Biochemist: Our target is a DUF3805 domain-containing protein from Flavobacteriaceae. Where does our 63-residue minibinder sit on it?

Target sequence: MPKKLFNTLMTRILFKNISLFDVPEFTFTISFPKYLWTYRKVSKNQFWFVNKKNNQAIILEYFNDTIYNDDMIKNELNHVYTLSTIGDFTSFLKCKNFKEYSTLEYEWIIIDSGMKIIFSCSILDNKSEEQKANDYNEAYSILNTLKISSSEDCNNSIIR

Starting binder: MRRSAFTEEEESALDALIREVIENPETFGELSDSELRDLLREYFDDDFVEVILWAIRYIIRRR

Co-folded model of the target and the binder:
Amino acid sequence: MPKKLFNTLMTRILFKNISLFDVPEFTFTISFPKYLWTYRKVSKNQFWFVNKKNNQAIILEYFNDTIYNDDMIKNELNHVYTLSTIGDFTSFLKCKNFKEYSTLEYEWIIIDSGMKIIFSCSILDNKSEEQKANDYNEAYSILNTLKISSSEDCNNSIIR
Amino acid sequence: MRRSAFTEEEESALDALIREVIENPETFGELSDSELRDLLREYFDDDFVEVILWAIRYIIRRR
């Protein structure tokens, strides 16, 4: 059996790919292990993902905010956030410890083409450092599947 | 694999809770963490109660 066909079938069986937002000009998608995470759309621009095994939650939001520009965002975020990269996206990361809930919060902010996406996850701080690292890596792997496709991107694709 | 799934009761409680937080955030903002924990413990174990408490407070903080 071709490895590509087998991997495609296993991905379809184990992962769920969803469209996050109904925006006319482009499509957001994200993939997650569908037997480990339950998801729910709580509003038109907000999703919760919950993993009972890890005692972990992800809250994903988008904002169509055309008043942001890169310089204003960079200046404000540089005081609080660390610059990072998620796939092809520039992102800003903040970690905050909420001792009252025994919880580390990791928040990624992605700014692209007048859109702001906030991906925030929880990690219980009462776990070992190894387990906390595993929980971080699982949330990060979900975030790293984020894909944005636009009509212009599709139309501008050129086979060379 | 079975350990990653919520029971029907847990799923129903989570859905109802999320709806109430979204529709009535001021009510939840007035509850103390202790009051919220007591409510959530009827449906979830102690570790997961902290997760849901974080999520509720995260949503309230952004409103």

Structural biologist: Across the target's strands and neighbouring loops. Binder helix 1 lies by target Arg40 and Lys52, while helix 4 covers target Trp48, Ala57, Tyr101 and Glu105. The structures and the effects of every replacement are computed, not measured.

Biochemist: Each step changes the baseline, our best binder so far. Say we make Phe6 to Leu, Glu50 to Gln, Val51 to Thr and Trp54 to Tyr. On the target, Phe6 touches Val50 and Lys52, Glu50 grazes Tyr101, Val51 rests against Asn55, and Trp54 spans the strands, hydrogen-bonding to Glu105. Gain, loss or no real change?

Structural biologist: A predicted gain, so all four stay. Thr51 adds a hydrogen bond to the target's Asn55 backbone. Gln50 and Tyr54 meet target Tyr101, Tyr54 keeps the Glu105 bond, and Leu6 retains only Lys52. Better polar pairing may help, but no single replacement can be credited.

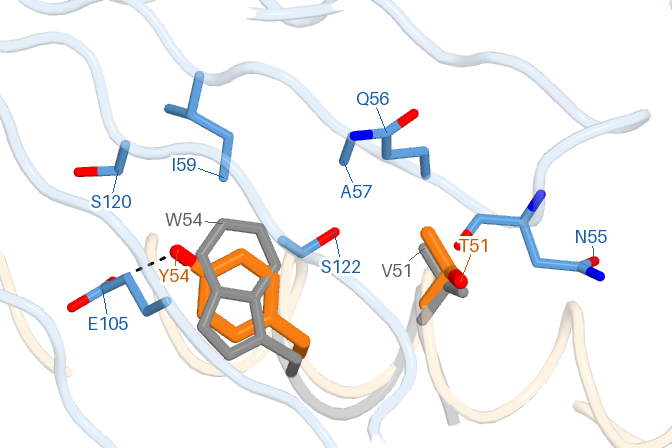
Trp54 to Tyr and Val51 to Thr, with old side chains gray, new ones orange, and target residues including Asn55 and Glu105 blue. Each close-up shows one of several predicted models, with close polar atoms joined by dashes; only those that persist from model to model count as bonds in the text.

Biochemist: Take Arg2 to His, Asp15 to Val, Asp33 to Glu and Arg61 to Met. Arg2 brushes target Lys53, Asp33 lies near target Glu100, and Asp15 and Arg61 form salt bridges with target Arg40 and Glu105. Stronger or weaker?

Structural biologist: Much weaker in prediction, with no reliable placement of the binder. Losing two salt bridges is a plausible cause.

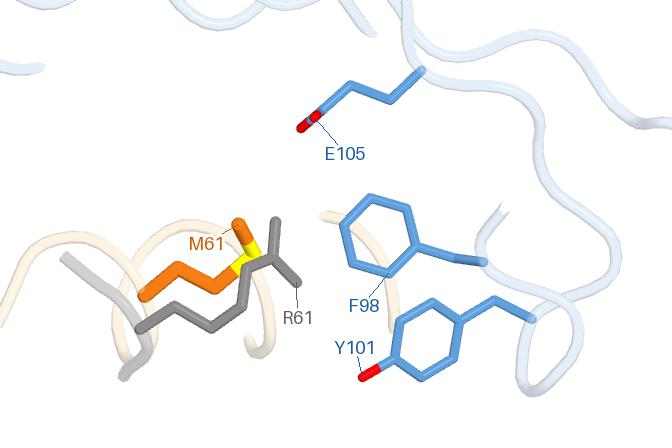
Arg61 to Met, overlaid on the earlier pose, near target Phe98 and Glu105.

Biochemist: Consider Asp47 to Asn, Phe48 to Met, Tyr54 to Met and Ala55 to Ser. Their current target partners include Asn126, Val50, Glu105 and Trp48, respectively. Worth pursuing?

Structural biologist: No, predicted binding is far worse and the pose is uncertain. Flexible methionines may fill the space of two rings poorly, and Met54 cannot donate tyrosine's hydrogen bond.

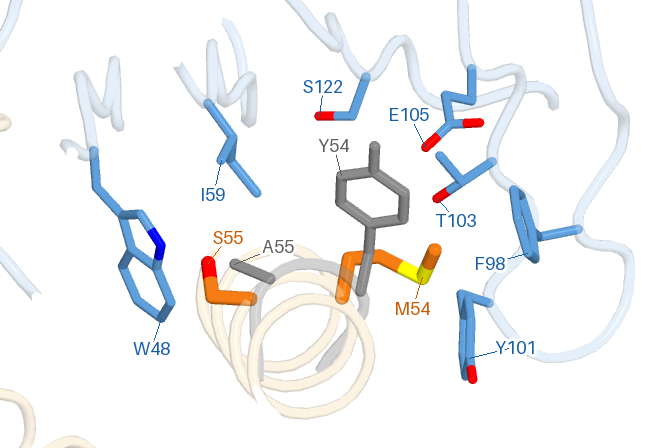
Tyr54 to Met and Ala55 to Ser, overlaid on the earlier pose, near target Trp48 and Glu105.

Biochemist: Asp15 pairs with target Arg40. With Asp15 to Ser alone, which way does binding move?

Structural biologist: Probably nowhere; the prediction is flat, so Asp15 stays. Serine hydrogen-bonds to the same arginine, which may make up for the lost charge.

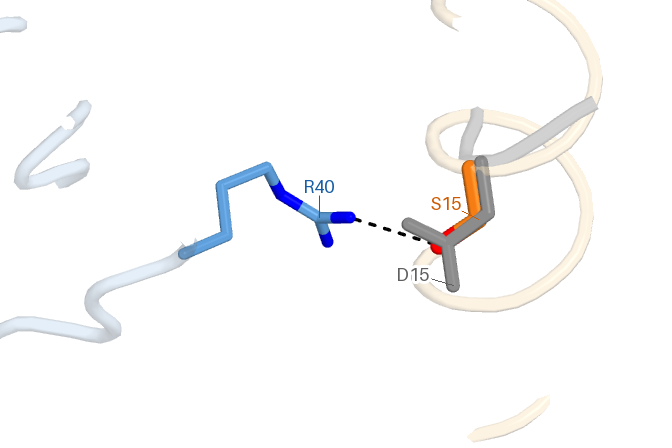
Asp15 to Ser beside target Arg40.

Biochemist: Try Ala5 to Ile, Asp47 to Ser, Phe48 to Tyr and Tyr54 to Phe. Ala5 skims target Lys52, Phe48 leans on it, and Asp47 and Tyr54 hydrogen-bond to target Asn126 and Glu105. Does this bind more or less avidly?

Structural biologist: Far less avidly, as modelled, and without a trustworthy pose. Phe54 lacks the hydroxyl that reaches target Glu105, though the other replacements may also matter.

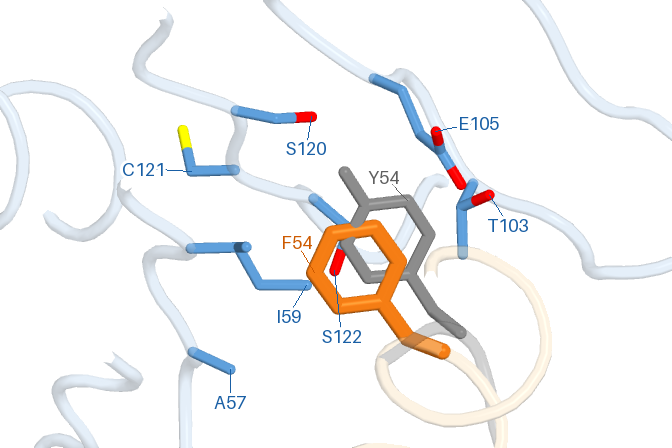
Tyr54 to Phe near target Thr103, Glu105 and Ser122.

Biochemist: Say we make Ser4 to Thr, Glu11 to Gln, Tyr58 to His and Arg62 to Leu. Ser4 grazes target Tyr35, Glu11 pairs with target Arg40, and Tyr58 and Arg62 both bond to target Glu61. Gain, loss or neither?

Structural biologist: A large predicted loss, leaving the new contacts unclear. Two salt-bridging charges disappear, and the shorter histidine may not reach tyrosine's partners.

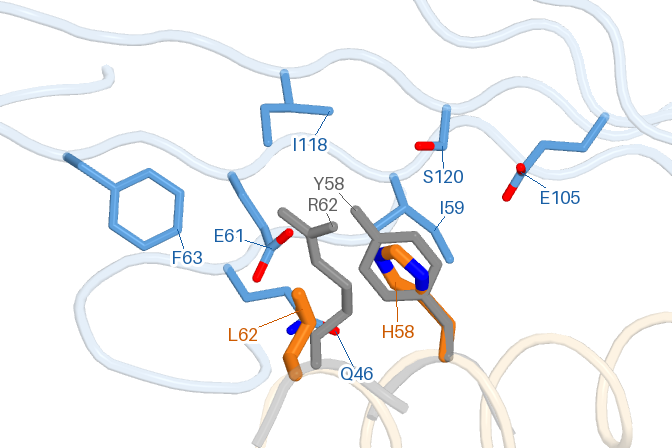
Tyr58 to His and Arg62 to Leu, overlaid on the earlier pose, near target Glu61 and Ser120.

Biochemist: Val49, in helix 4, has no consistent target contact. Would Val49 to Ala make a stronger or weaker binder?

Structural biologist: Stronger, by prediction, and it joins the baseline. Ala49 has no regular partner either, although binder Asp33 now touches target Tyr101. The helices might settle differently, but the contacts don't really explain the gain.

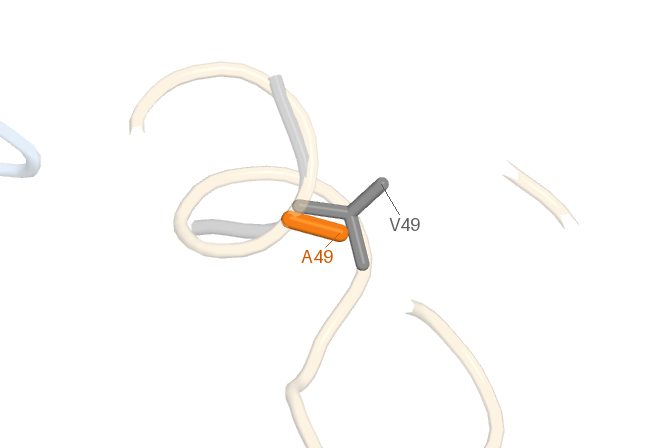
Val49 to Ala, with no target residue close enough to draw.

Biochemist: Glu10, in helix 1, forms a salt bridge with target Lys52. Is Glu10 to Arg worth pursuing?

Structural biologist: No, it is expected to bind far worse. Arg10 hydrogen-bonds to target Asn55, but the bridge is gone, and binder Leu6 and Phe48 also lose contact with that lysine. Reversing the charge probably repels it and unsettles the surrounding packing.

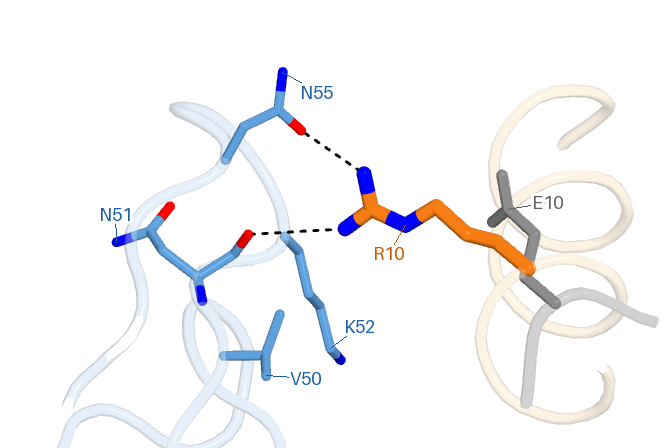
Glu10 to Arg near target Lys52 and Asn55.

Biochemist: Ser4, in the opening loop, now just brushes target Thr38. Where would Ser4 to Ala move binding?

Structural biologist: Nowhere much in the prediction, so Ser4 remains. Ala4 rests against target Leu36, perhaps too peripheral a contact to matter.

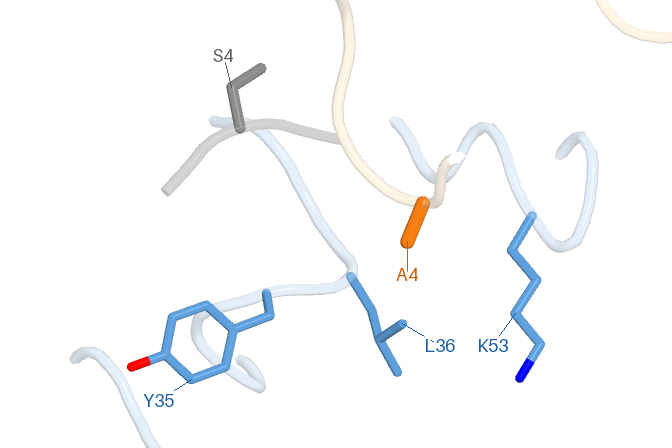
Ser4 to Ala, with the old binder overlaid on the new pose, near target Tyr35 and Leu36.

Biochemist: Take Arg3 to Tyr, Ala5 to Asp, Glu10 to Arg and Glu11 to Tyr. Arg3 touches target Tyr35, Ala5 grazes it, and the glutamates pair with target Lys52 and Arg40. Tighter or looser?

Structural biologist: Far looser, as computed, with no dependable pose. The Glu10 reversal is already damaging alone, and removing its acidic neighbour may compound that.

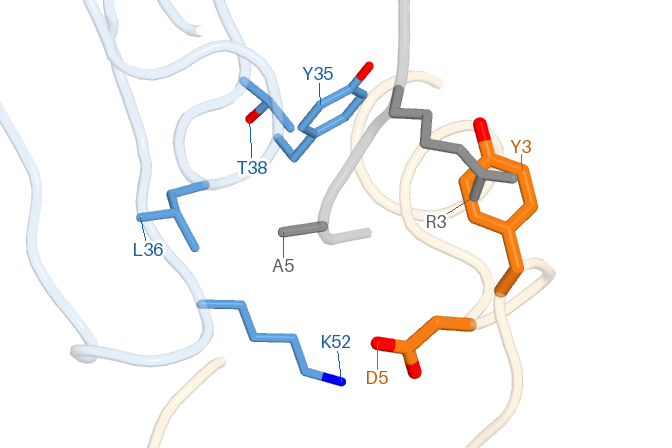
Arg3 to Tyr and Ala5 to Asp, overlaid on the earlier pose, near target Tyr35 and Lys52.

Biochemist: Suppose we make Arg2 to Ser, Asp47 to Ser, Tyr54 to Phe and Ala55 to Tyr. Arg2 has no regular partner, Asp47 and Tyr54 bond to target Asn126 and Glu105, and Ala55 sits against target Trp48. Gain, loss or no change?

Structural biologist: A large computed loss. Tyr55 makes new hydrogen bonds around target Ser120, but those from binder positions 47 and 54 vanish, as does binder Arg37's to target Glu100. The new contacts apparently cannot compensate, and the bulky ring may shift the helix.

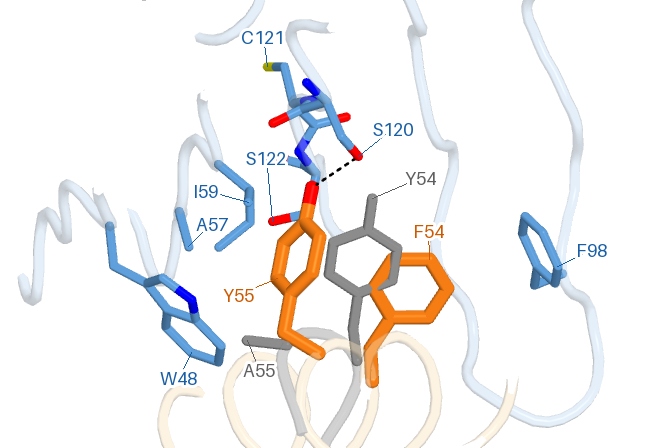
Tyr54 to Phe and Ala55 to Tyr near target Trp48, Phe98 and Ser120.

Biochemist: Ala5 only skims target Tyr35, Leu36, Thr38 and Lys52. Is Ala5 to Leu stronger or weaker?

Structural biologist: Neither; predicted binding is comparable, and Ala5 stays. Leu5 settles against target Leu36, again suggesting that packing there adds little.

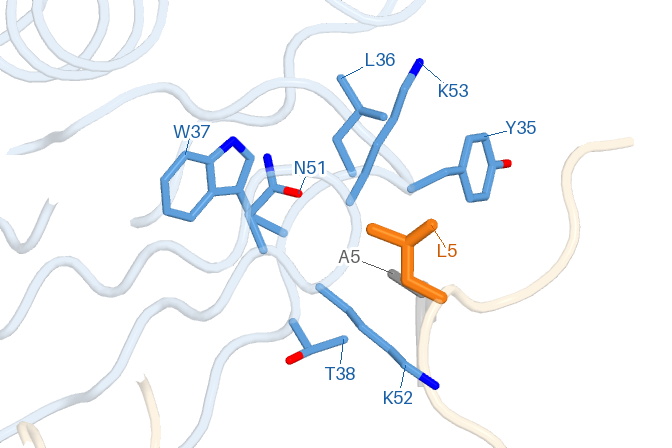
Ala5 to Leu near target Tyr35, Leu36 and Thr38.

Biochemist: Consider Asp33 to Asn, Asp47 to Gly, Gln50 to Glu and Tyr54 to Trp. Asp33 sits near the target's like-charged Glu100, while the others hydrogen-bond to target Asn126, Tyr101 and Glu105, respectively. Worth pursuing?

Structural biologist: Not for binding, which is predicted to be about the same, so the baseline holds. Gly47 and Glu50 lose their bonds, while Trp54 keeps its own and covers more of the strands. That coverage, with less repulsion at Asn33, may offset the losses.

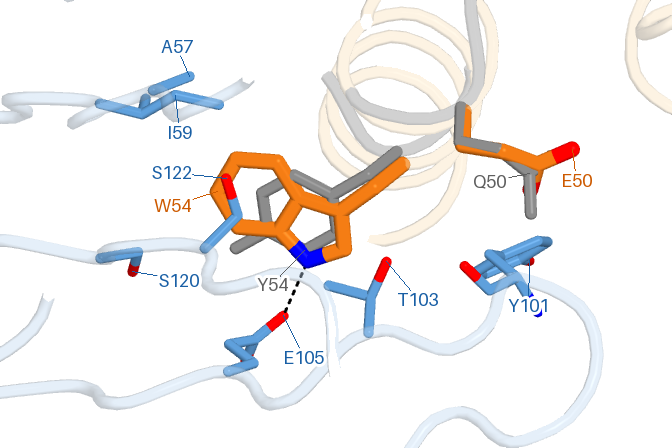
Tyr54 to Trp and Gln50 to Glu near target Tyr101 and Glu105.

Biochemist: Imagine Glu11 to Leu, Arg37 to Trp, Phe48 to Ala and Arg61 to Pro. On the target, the originals engage Arg40, the Glu100 backbone, Val50 and Glu105, respectively. Which way does binding go?

Structural biologist: Sharply downward in the prediction, with no clear placement. Lost salt bridges, lost aromatic packing and a proline disrupting helix 4 could all contribute.

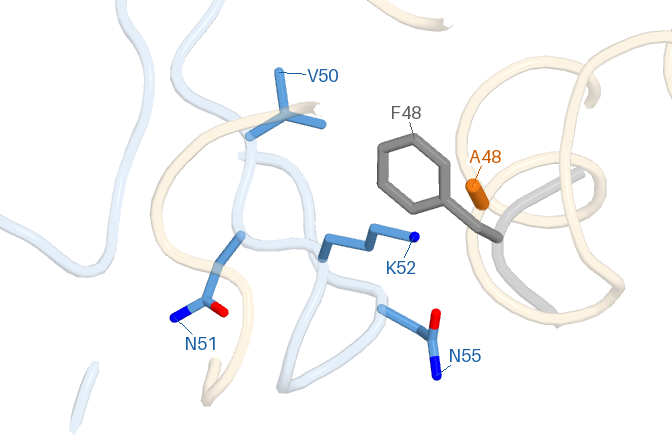
Phe48 to Ala, overlaid on the earlier pose, near target Val50 and Lys52.

Biochemist: The binder's Ile59 lies against target Val42 and Trp48. With Ile59 to Arg, does it bind more or less avidly?

Structural biologist: About equally, as modelled, so isoleucine stays. Arg59 loses target Trp48 but retains Val42, perhaps through the hydrocarbon part of its side chain.

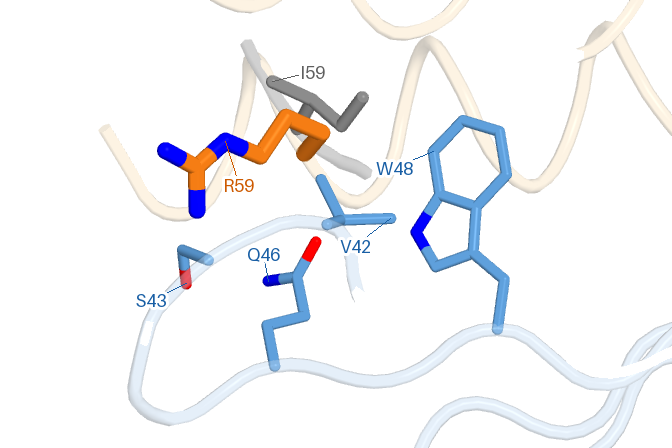
Ile59 to Arg near target Val42 and Trp48.

Biochemist: Say we make Glu10 to Ser, Arg37 to His, Phe48 to Trp and Tyr54 to Phe. Their present target partners include Lys52, Glu100, Val50 and Glu105, respectively. Gain, loss or neither?

Structural biologist: A large predicted loss, and the pose is unresolved. Removing Glu10's charge and Tyr54's hydroxyl may be responsible, though neither is isolated here.

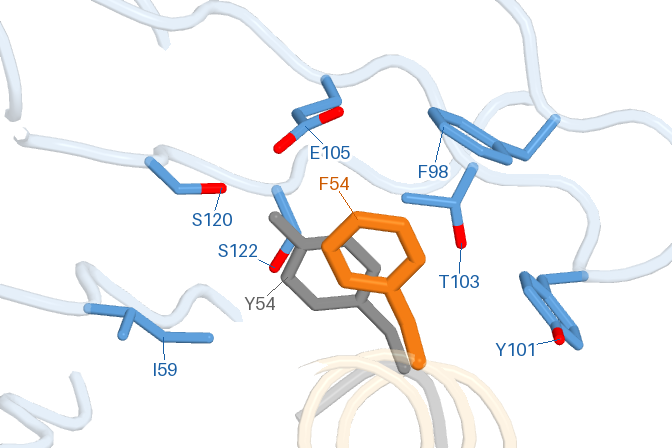
Tyr54 to Phe near target Phe98, Tyr101 and Glu105.

Biochemist: Which design comes out best?

Structural biologist: The one carrying Phe6 to Leu, Val49 to Ala, Glu50 to Gln, Val51 to Thr and Trp54 to Tyr. It is predicted to bind far better than the start, with a confidently modelled interface.

Final binder: MRRSALTEEEESALDALIREVIENPETFGELSDSELRDLLREYFDDDFAQTILYAIRYIIRRR

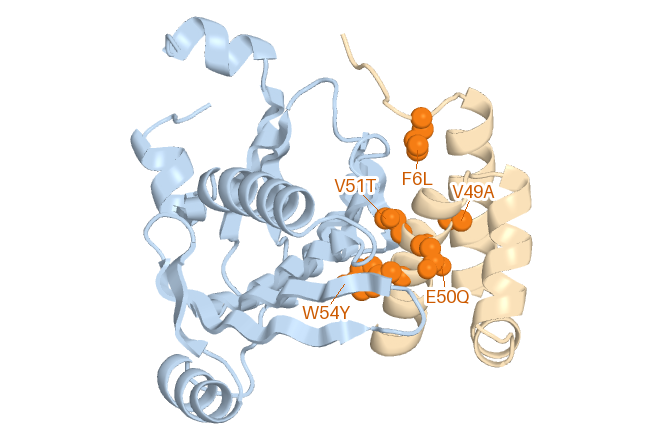
The final complex, with the target pale blue, the binder pale orange, and side chains that differ from the start as orange spheres.

Biochemist: So what does this target want from a binder?

Structural biologist: The predictions favor hydrophobic packing bordered by complementary charges. On helix 1, acidic Glu10 and Glu11 face target Lys52 and Arg40, with the clearest evidence for Glu10. On helix 4, basic Arg61 and Arg62 face target Glu105 and Glu61.

Between them, the favored binder has Phe48 for packing, Thr51 for a bond to the target backbone, a small residue at 55, and hydrogen-bonding Tyr58. Position 54 seems to need an aromatic side chain that can donate a hydrogen bond to target Glu105, either Tyr or Trp. These preferences come from grouped replacements and remain tentative, whereas Ala49 helps on its own.

Binder positions 4, 5, 15 and 59 each tolerate the single replacement tried there. The predictions argue against reversing Glu10's charge, removing several salt bridges together, or trading established hydrogen bonds for extra bulk.